A phenylalanine in a loop near the C terminus marked the binding site on RNA-free ribonuclease P from an unclassified Hydrogenobaculum. A 67-residue minibinder met this ring with both its third helix and the tail loop that followed.

Target sequence: MQDNVIIDTSIFTNPNIYKSISLEQPIDAIEAFIGLTHKSSKKIYMPRTVYIELCKVVDLESIKSRFESSIIIKSPNRCNITINALALFDFVEDMRIRINKGLRIAEEFARDKTQDIQNTISKLREKYKEALRQGTLDSKEDVDVILLALELNGVILSGDEGINSWADKFGIRTVNPLFIQEFLSF

Starting binder: NIVDRVIRKARRVLRRDPSADEEEVRSVIDRIRRAEDAGDESEVRRLLVALFLALPPGHFNMYLLLN

Predicted structure:
């Protein structure tokens, strides 16, 4: 039921999360989380794609054995997971809206008569990234968090806006990571 | 405050979704209020998680409400 928890990197790497409990670095957040898992009856999972991403930004070598004994590294079975048709419908519509917004941004900048083409290109790139990126599943790692939660009928614990927003559309429960300790004690 | 916002959202879900377990949700709300009256902030936080978990999935997202 709510015994399976899927995590991403954000609970360790987002300063807004770990500094809220007076920790200073991602490695401190990881060690504190491992300690909480030992007191909890919950099974904690991380997709392998997400684990690879974490290893790129945090040196886990000194605690790798403890991490892997406390957190189950598991890829979703992508061929054997069903999704809600409404969620697919909404995802395609969201993508279409973002593509259209990107086109309007490009058209606006194409009509810009300023003399500084480099500044115009820089502004275009910034607005384009913002329009296409915010509040969506923008990586295979994010998708794997969703897929693994569906496979395991689990709860997602993430500070990523796109993951939380799309988990809601897929009918997956989420818990705000500022409540990690309370949730794991359940 | 945040507790009032969460409770209002939970009550809205009860009105709109007949699959919601009204008895369980109302019981958790009552417990939140008693913990609040007792000044037990850690119990309030724990019970807010319990309230989110008692609601049907897809109607209530703790991250979005609190951020």
């Amino acid at each position: 039921m709510q015994d399976n928890v899927i995590i991403d990197t954000s609970i360790f790497t987002n300063p807004n999360i770990y500094k809220s409990i007076s920790l200073e670095q991602p490695i401190d957040a990881i060690e504190a989380f491992i300690g909480l898992t030992h007191k909890s009856s919950k099974k904690i999972y991380m997709p392998r794609t997400v684990y690879i991403e974490l290893c790129k930004v945090v040196d886990l070598e000194s605690i790798k054995s403890r991490f892997e004994s406390s957190i189950i590294i598991k890829s979703p079975n992508r061929c054997n997971i069903t999704i809600n048709a409404l969620a697919l419908f909404d995802f395609v519509e969201d993508m279409r809206i973002r593509i259209n917004k990107g086109l309007r941004i490009a058209e606006e900048f194409a009509r810009d008569k300023t003399q500084d083409i480099q500044n115009t290109i820089s502004k275009l790139r910034e607005k384009y990234k913002e329009a296409l990126r915010q509040g969506t599943l923008d990586s295979k790692e994010d998708v794997d968090v969703i897929l693994l939660a569906l496979e395991l009928n689990g709860v997602i614990l993430s500070g990523d806006e796109g993951i939380n927003s799309w988990a809601d559309k897929f009918g997956i429960r989420t818990v705000n990571p500022l409540f990690i300790q309370e949730f794991l004690s359940f | 405050n945040i507790v009032d916002r969460v409770i209002r959202k939970a009550r809205r879900v009860l009105r709109r979704d007949p699959s919601a377990d009204e008895e369980e949700v109302r019981s958790v709300i009552d417990r939140i209020r008693r913990a609040e009256d007792a000044g037990d902030e850690s119990e309030v936080r724990r019970l807010l998680v319990a309230l989110f978990l008692a609601l049907p999935p897809g109607h209530f997202n703790m991250y979005l409400l609190l951020n």

Structures and outcomes alike came from computed predictions of the interface, not from measurement. Each candidate was built on and compared with the reference, the best design so far.

## A50K + N61L

The binder's helical A50 rested on target F186, while tail residue N61 touched target D168 and hydrogen-bonded to N164 and T174. The predicted result was a loss of affinity. No reliable pose emerged, though leucine's inability to form side-chain hydrogen bonds offered one possible cause.

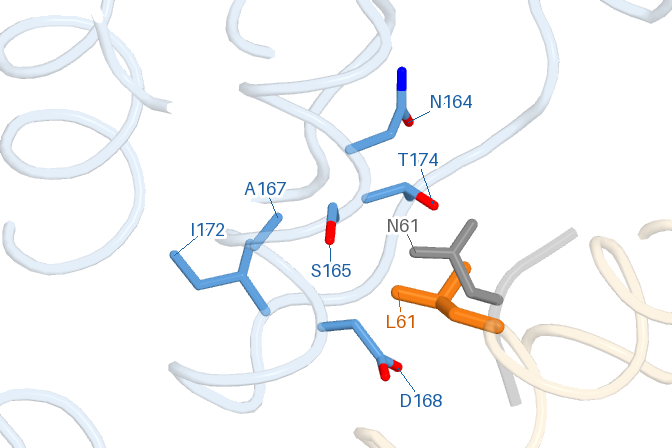
N61L is overlaid on the reference pose near target N164, D168 and T174, with the old side chain gray, the new orange and the target blue. Throughout, dashed lines are the polar contacts of just the one model drawn; some don't hold up in repeat predictions, and the text doesn't count them.

## G58R + Y63T

In the tail, G58 grazed target D168 and G171; Y63 lay against target G159, N164 and P177, hydrogen-bonding to the G159 backbone. The modelled interface came out about as strong as before. R58 found no lasting partner and T63 kept only N164, suggesting that this reference could spare the ring.

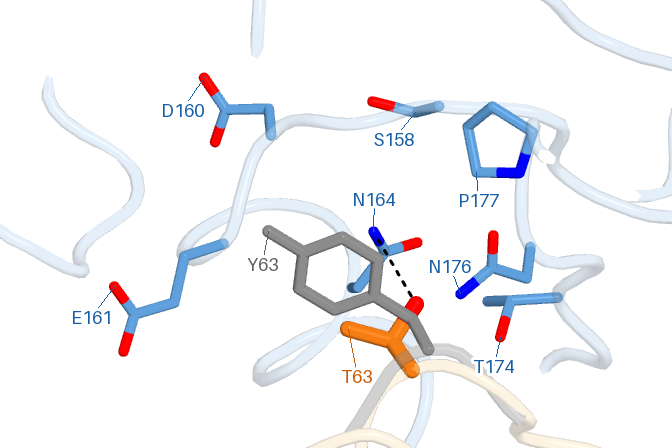
Y63T is shown with target N164, N176 and P177.

## A50L + F60Y

Binder A50 touched target F186, and tail residue F60 skimmed target D168. With both replaced, predicted engagement roughly matched the reference. L50 still met F186, and Y60 hydrogen-bonded to D168 through its backbone, so the larger side chains apparently added little.

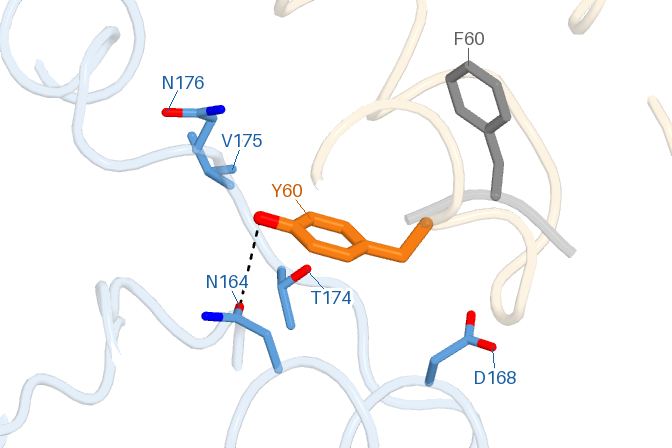
F60Y appears near target N164 and D168.

## F60L + N61W

Binder F60 hardly reached the target, whereas N61 bridged target N164 and T174. Computed binding was weaker, and the pose was uncertain. Both candidates replacing N61 had now lost ground, hinting that this spot suited a small polar side chain.

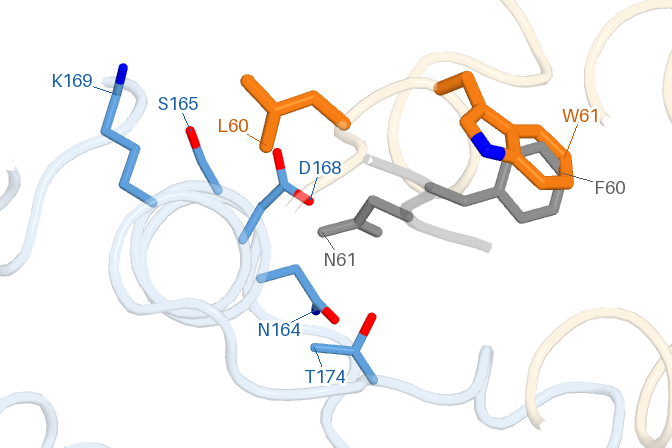
F60L + N61W is overlaid on the reference pose near target N164, D168 and T174.

## L55N + Y63F

The backbone of tail residue L55 bonded to target R173, and the Y63 hydroxyl to target G159. This candidate was predicted to bind more loosely than the reference. Without a dependable pose, neither the missing hydroxyl nor the newly polar position 55 could be blamed.

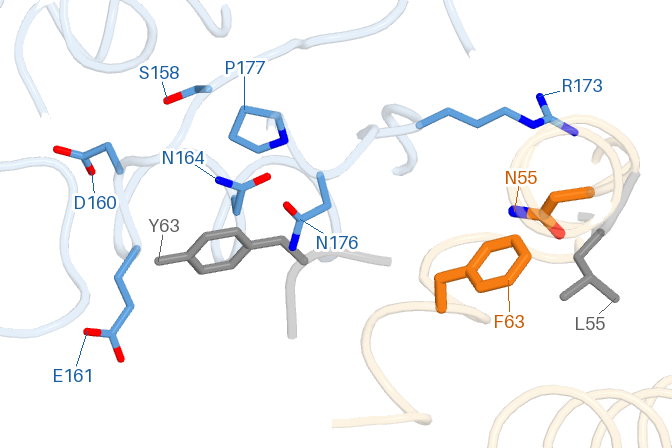
L55N + Y63F is overlaid on the reference pose near target N164, R173 and P177.

## R46L + V49Q

On the binder helix, R46 leaned on target F186, and V49 on target F179 and F183. The prediction read as a loss of affinity. The binder could not be placed reliably; polar glutamine may have sat poorly between the aromatic rings.

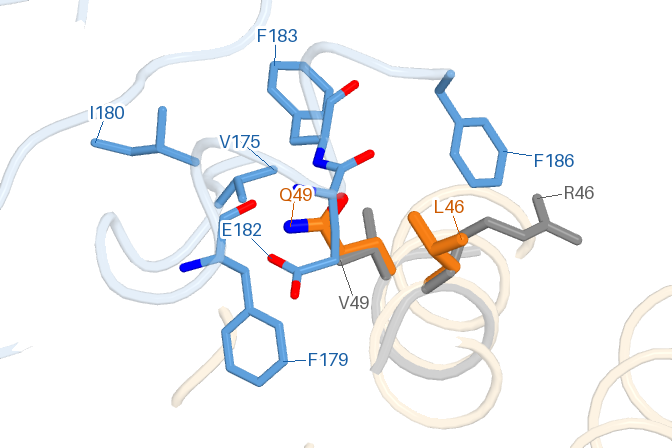
R46L + V49Q is overlaid on the reference pose near target F179, F183 and F186.

## P57A + Y63F

Tail residue P57 lay against target G171 and R173, while Y63 bonded to target G159. Modelling indicated a weaker interface, with no settled pose. Y63F had now featured in two setbacks, but its lost hydrogen bond was an incomplete explanation, since threonine had given up the same bond without evident cost.

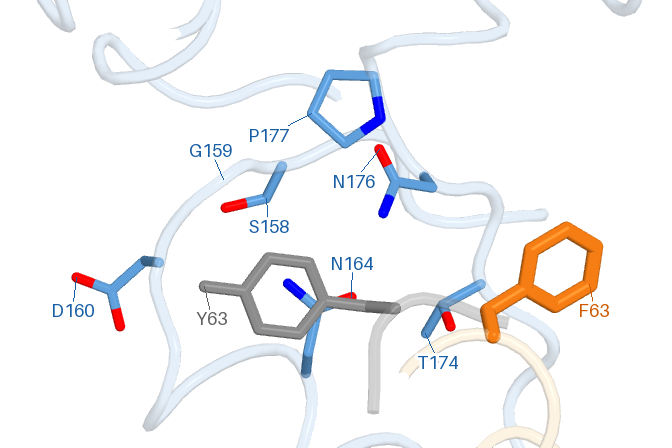
Y63F is overlaid on the reference pose near target G159, N164 and P177.

## R46K + L64G

Binder R46 contacted target F186, and tail residue L64 only brushed target S165. With the replacements in place, the target was expected to be held about equally well. K46 moved to target E182 and G64 had no steady partner, so both original side chains seemed peripheral.

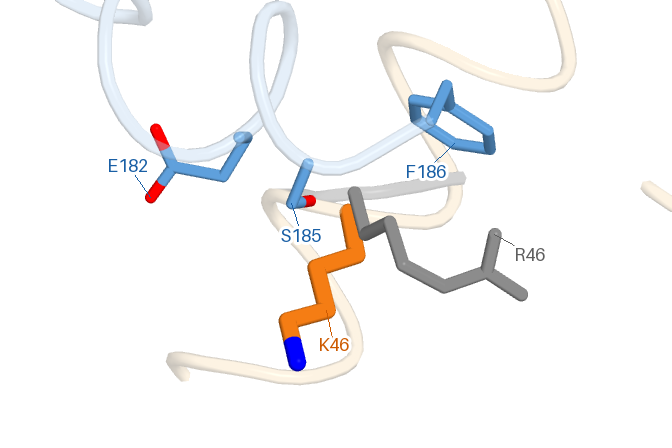
R46K is shown with target E182, S185 and F186.

## L55F + Y63D

Binder L55 held target R173 through its backbone, and Y63 covered target G159, N164 and P177. The calculation gave weaker binding. No trustworthy pose resulted, but the target's nearby acidic D160 and E161 could have repelled an aspartate.

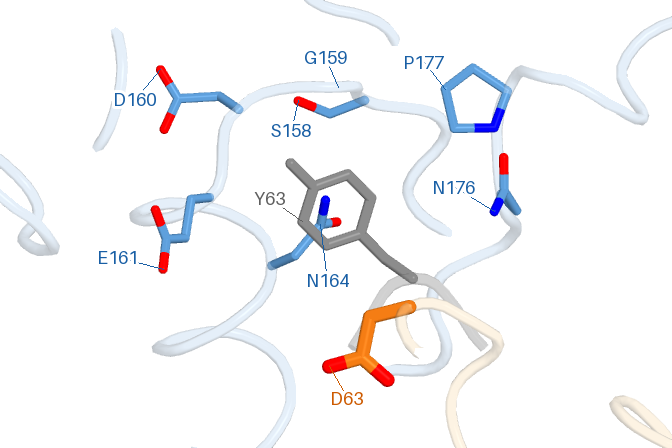
Y63D appears among target G159, D160 and E161.

## L53Y + L66F

Helical L53 touched target F183 and made a backbone bond to R173; tail residue L66 rested on target N176 and F179. Predicted binding was far tighter, and this candidate became the reference. Y53 spanned target M1, D3, F183 and F186 and hydrogen-bonded to target D3 and K42, while F66 kept leucine's partners. Tyrosine plausibly suited an aromatic patch with a polar rim, although its share of the gain was not isolated.

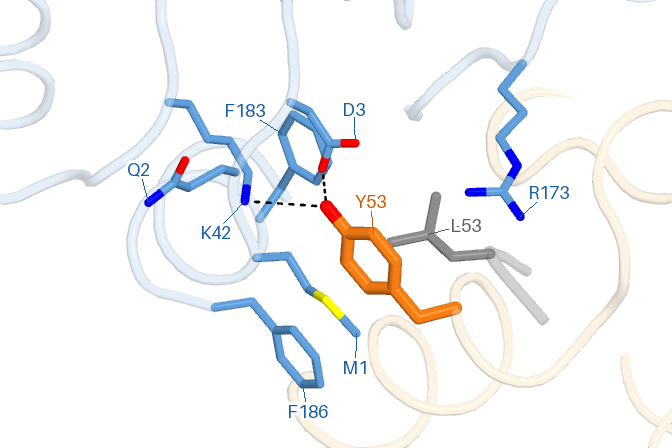
L53Y is shown with target M1, D3, K42, F183 and F186.

## F52M + L55M

Helical F52 lay on target R173 and V175, and the L55 backbone bonded to R173. The forecast was a gain in affinity, and both replacements were kept. M52 contacted target V175 and F183, and the backbones of binder M52, Y53 and M55 all bonded to R173. A flexible methionine may have let the helix settle more snugly.

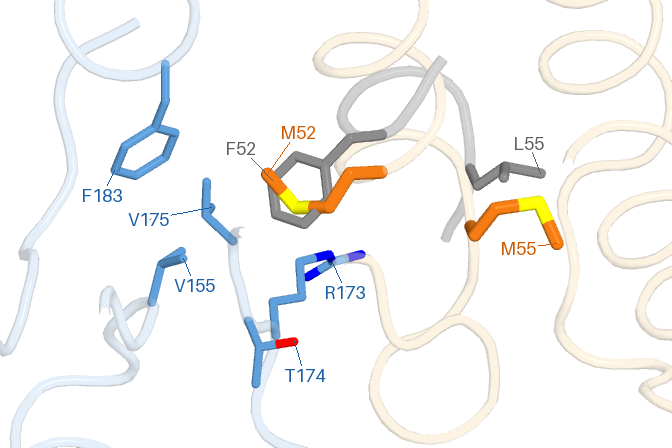
F52M + L55M appears beside target R173, V175 and F183.

## L48Y + N67Y

Helical L48 touched target F179, while the binder's terminal N67 scarcely met target N176. The modelled interface strengthened, making this the new reference. Y48 stayed on F179 and Y67 hydrogen-bonded to target E161. Either ring-to-ring packing or the added polar contact could have helped.

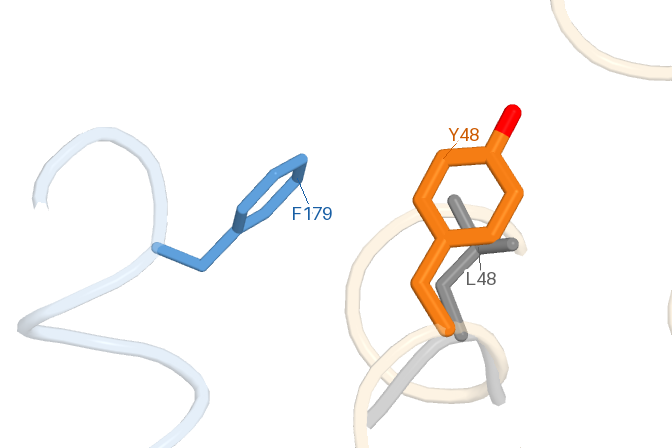
L48Y is shown beside target F179.

## R45F + F66D

Helical R45 formed a salt bridge with target E182, bonded to the L178 backbone and touched F179; binder F66 covered target N176 and F179. With these exchanged, predicted engagement was far worse. F45 kept the packing without the polar bonds, and D66 made no steady contact. Losing the salt bridge and bringing a charge near F179 were both plausible costs.

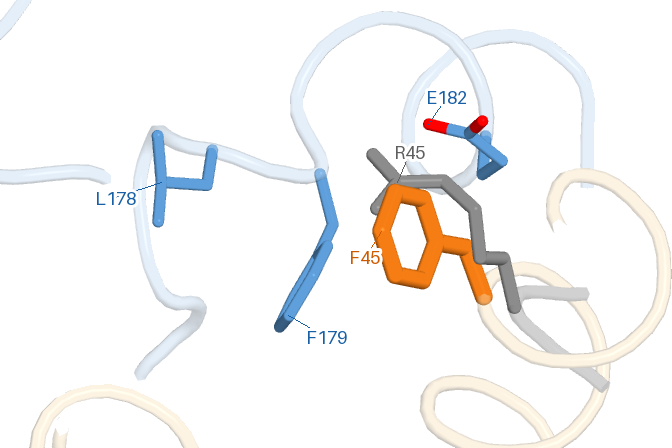
R45F appears with target L178, F179 and E182.

## A50I + M52R

Binder A50 sat on target F186, and M52 on target R173 and F183. Computed binding was far weaker, with no credible pose. Because leucine had earlier been tolerated at position 50, suspicion fell on R52, a positive charge introduced beside target R173.

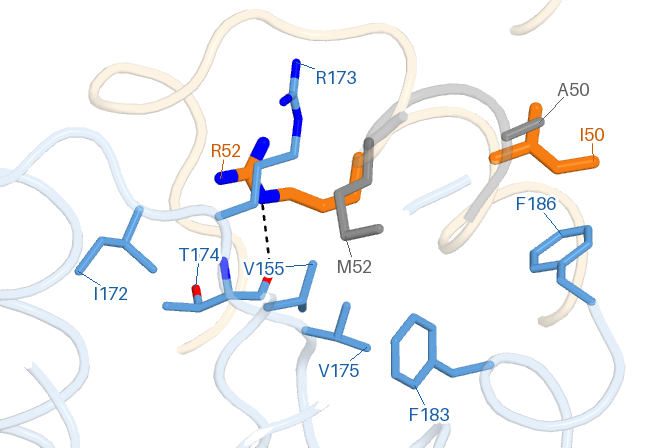
A50I + M52R is shown with target R173, F183 and F186.

## Y53L + F66L

Binder Y53 linked target M1 and D3 with F183 and F186, and binder F66 lay over target N176 and F179. The return to leucines was flagged as far looser in predicted binding. L53 retained the aromatic partners but lost M1 and D3, while L66 had no lasting contact. Leucine seemed to lack the necessary reach.

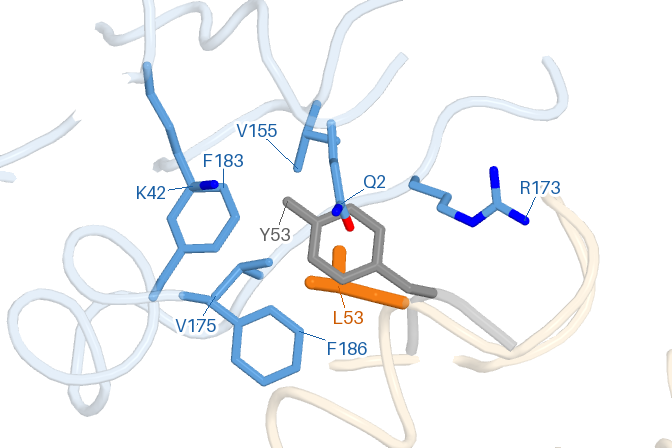
Y53L appears near target Q2, F183 and F186.

## M62T + Y63T

Tail residue M62 touched target V175 and F179, while Y63 now lay among target G159, E161, N164, N176 and P177. The prediction pointed to a large loss of affinity. T62 bonded to the target's N176 backbone and T63 to target T174, but the ring's contacts with G159, E161 and P177 vanished. The earlier tolerance of Y63T implicated the loss of methionine, unless tyrosine had since grown more important.

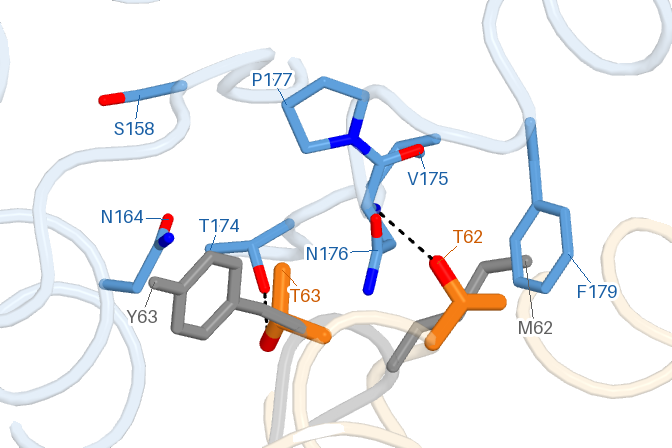
M62T + Y63T is shown with target T174, V175, N176 and F179.

## Y48F + Y53L

Binder Y48 rested on target F179, and Y53 joined target M1 and D3 to the aromatic patch. In the model, the interface weakened greatly. F48 still met F179, whereas L53 lost target M1, D3 and F186. This second large setback involving Y53L supported, without proving, a central role for that tyrosine.

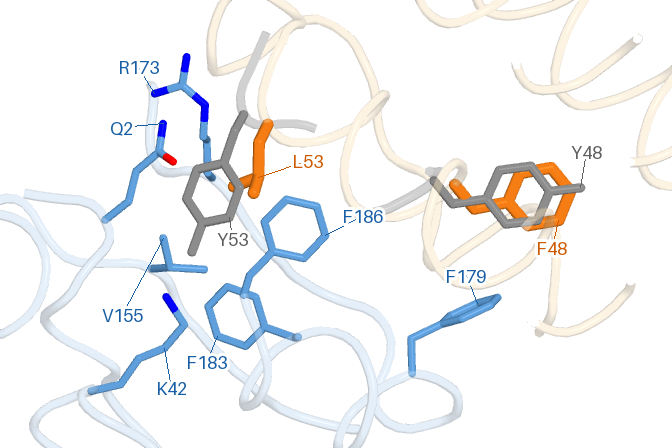
Y48F + Y53L appears with target Q2, F179, F183 and F186.

## G58P + M62Q

Binder G58 lightly brushed target D168, G171 and I172, and M62 lay against target V175 and F179. With both replaced, the target was predicted to be held less well. The pose shifted: P58 pressed on target D168, G171, I172 and R173, while Q62 left methionine's site. A stiffened loop or the loss of a hydrophobic anchor could have been responsible.

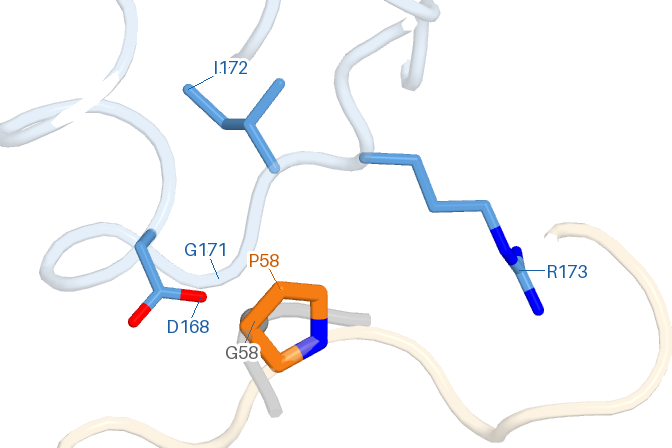
G58P is shown with target D168, G171, I172 and R173.

## What the predictions favored

The best design carried L53Y + L66F, F52M + L55M and L48Y + N67Y. It had a confidently modelled interface and was predicted to bind far better than the start.

Final binder: NIVDRVIRKARRVLRRDPSADEEEVRSVIDRIRRAEDAGDESEVRRLYVALMYAMPPGHFNMYLLFY

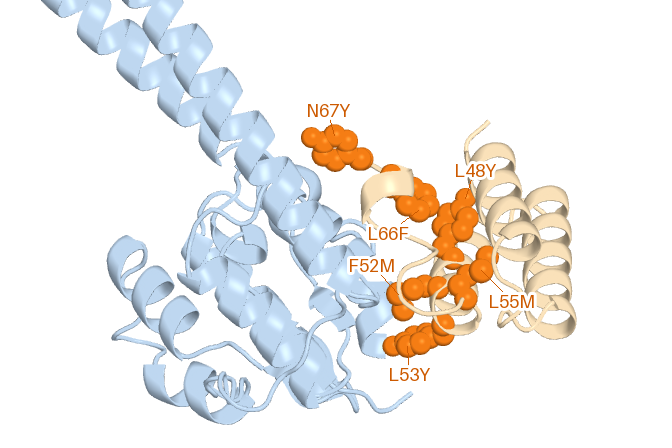
The final complex shows the target in pale blue and the binder in pale orange, with replaced side chains as orange spheres.

Since replacements came in pairs, individual roles remained inferences. The predictions favored hydrophobic cover for target F179, F183 and F186, supplied by aromatic Y48, Y53 and F66 and nonpolar V49, M52 and M62 on the binder. The case was strongest for tyrosine at 53, which could pack with its ring while its hydroxyl reached target D3.

Around that core, the favored design made polar contacts: binder R45 with target E182, a small N61 with target N164 and T174, Y63 and Y67 with target G159 and E161, and binder backbone with target R173. Binder positions 46, 50, 60 and 64 tolerated some change. The predictions argued against charge at 52, 63 or 66, polar replacements at 49 or 62, hydrophobic ones at 45 or 61, and a return to leucine at 53.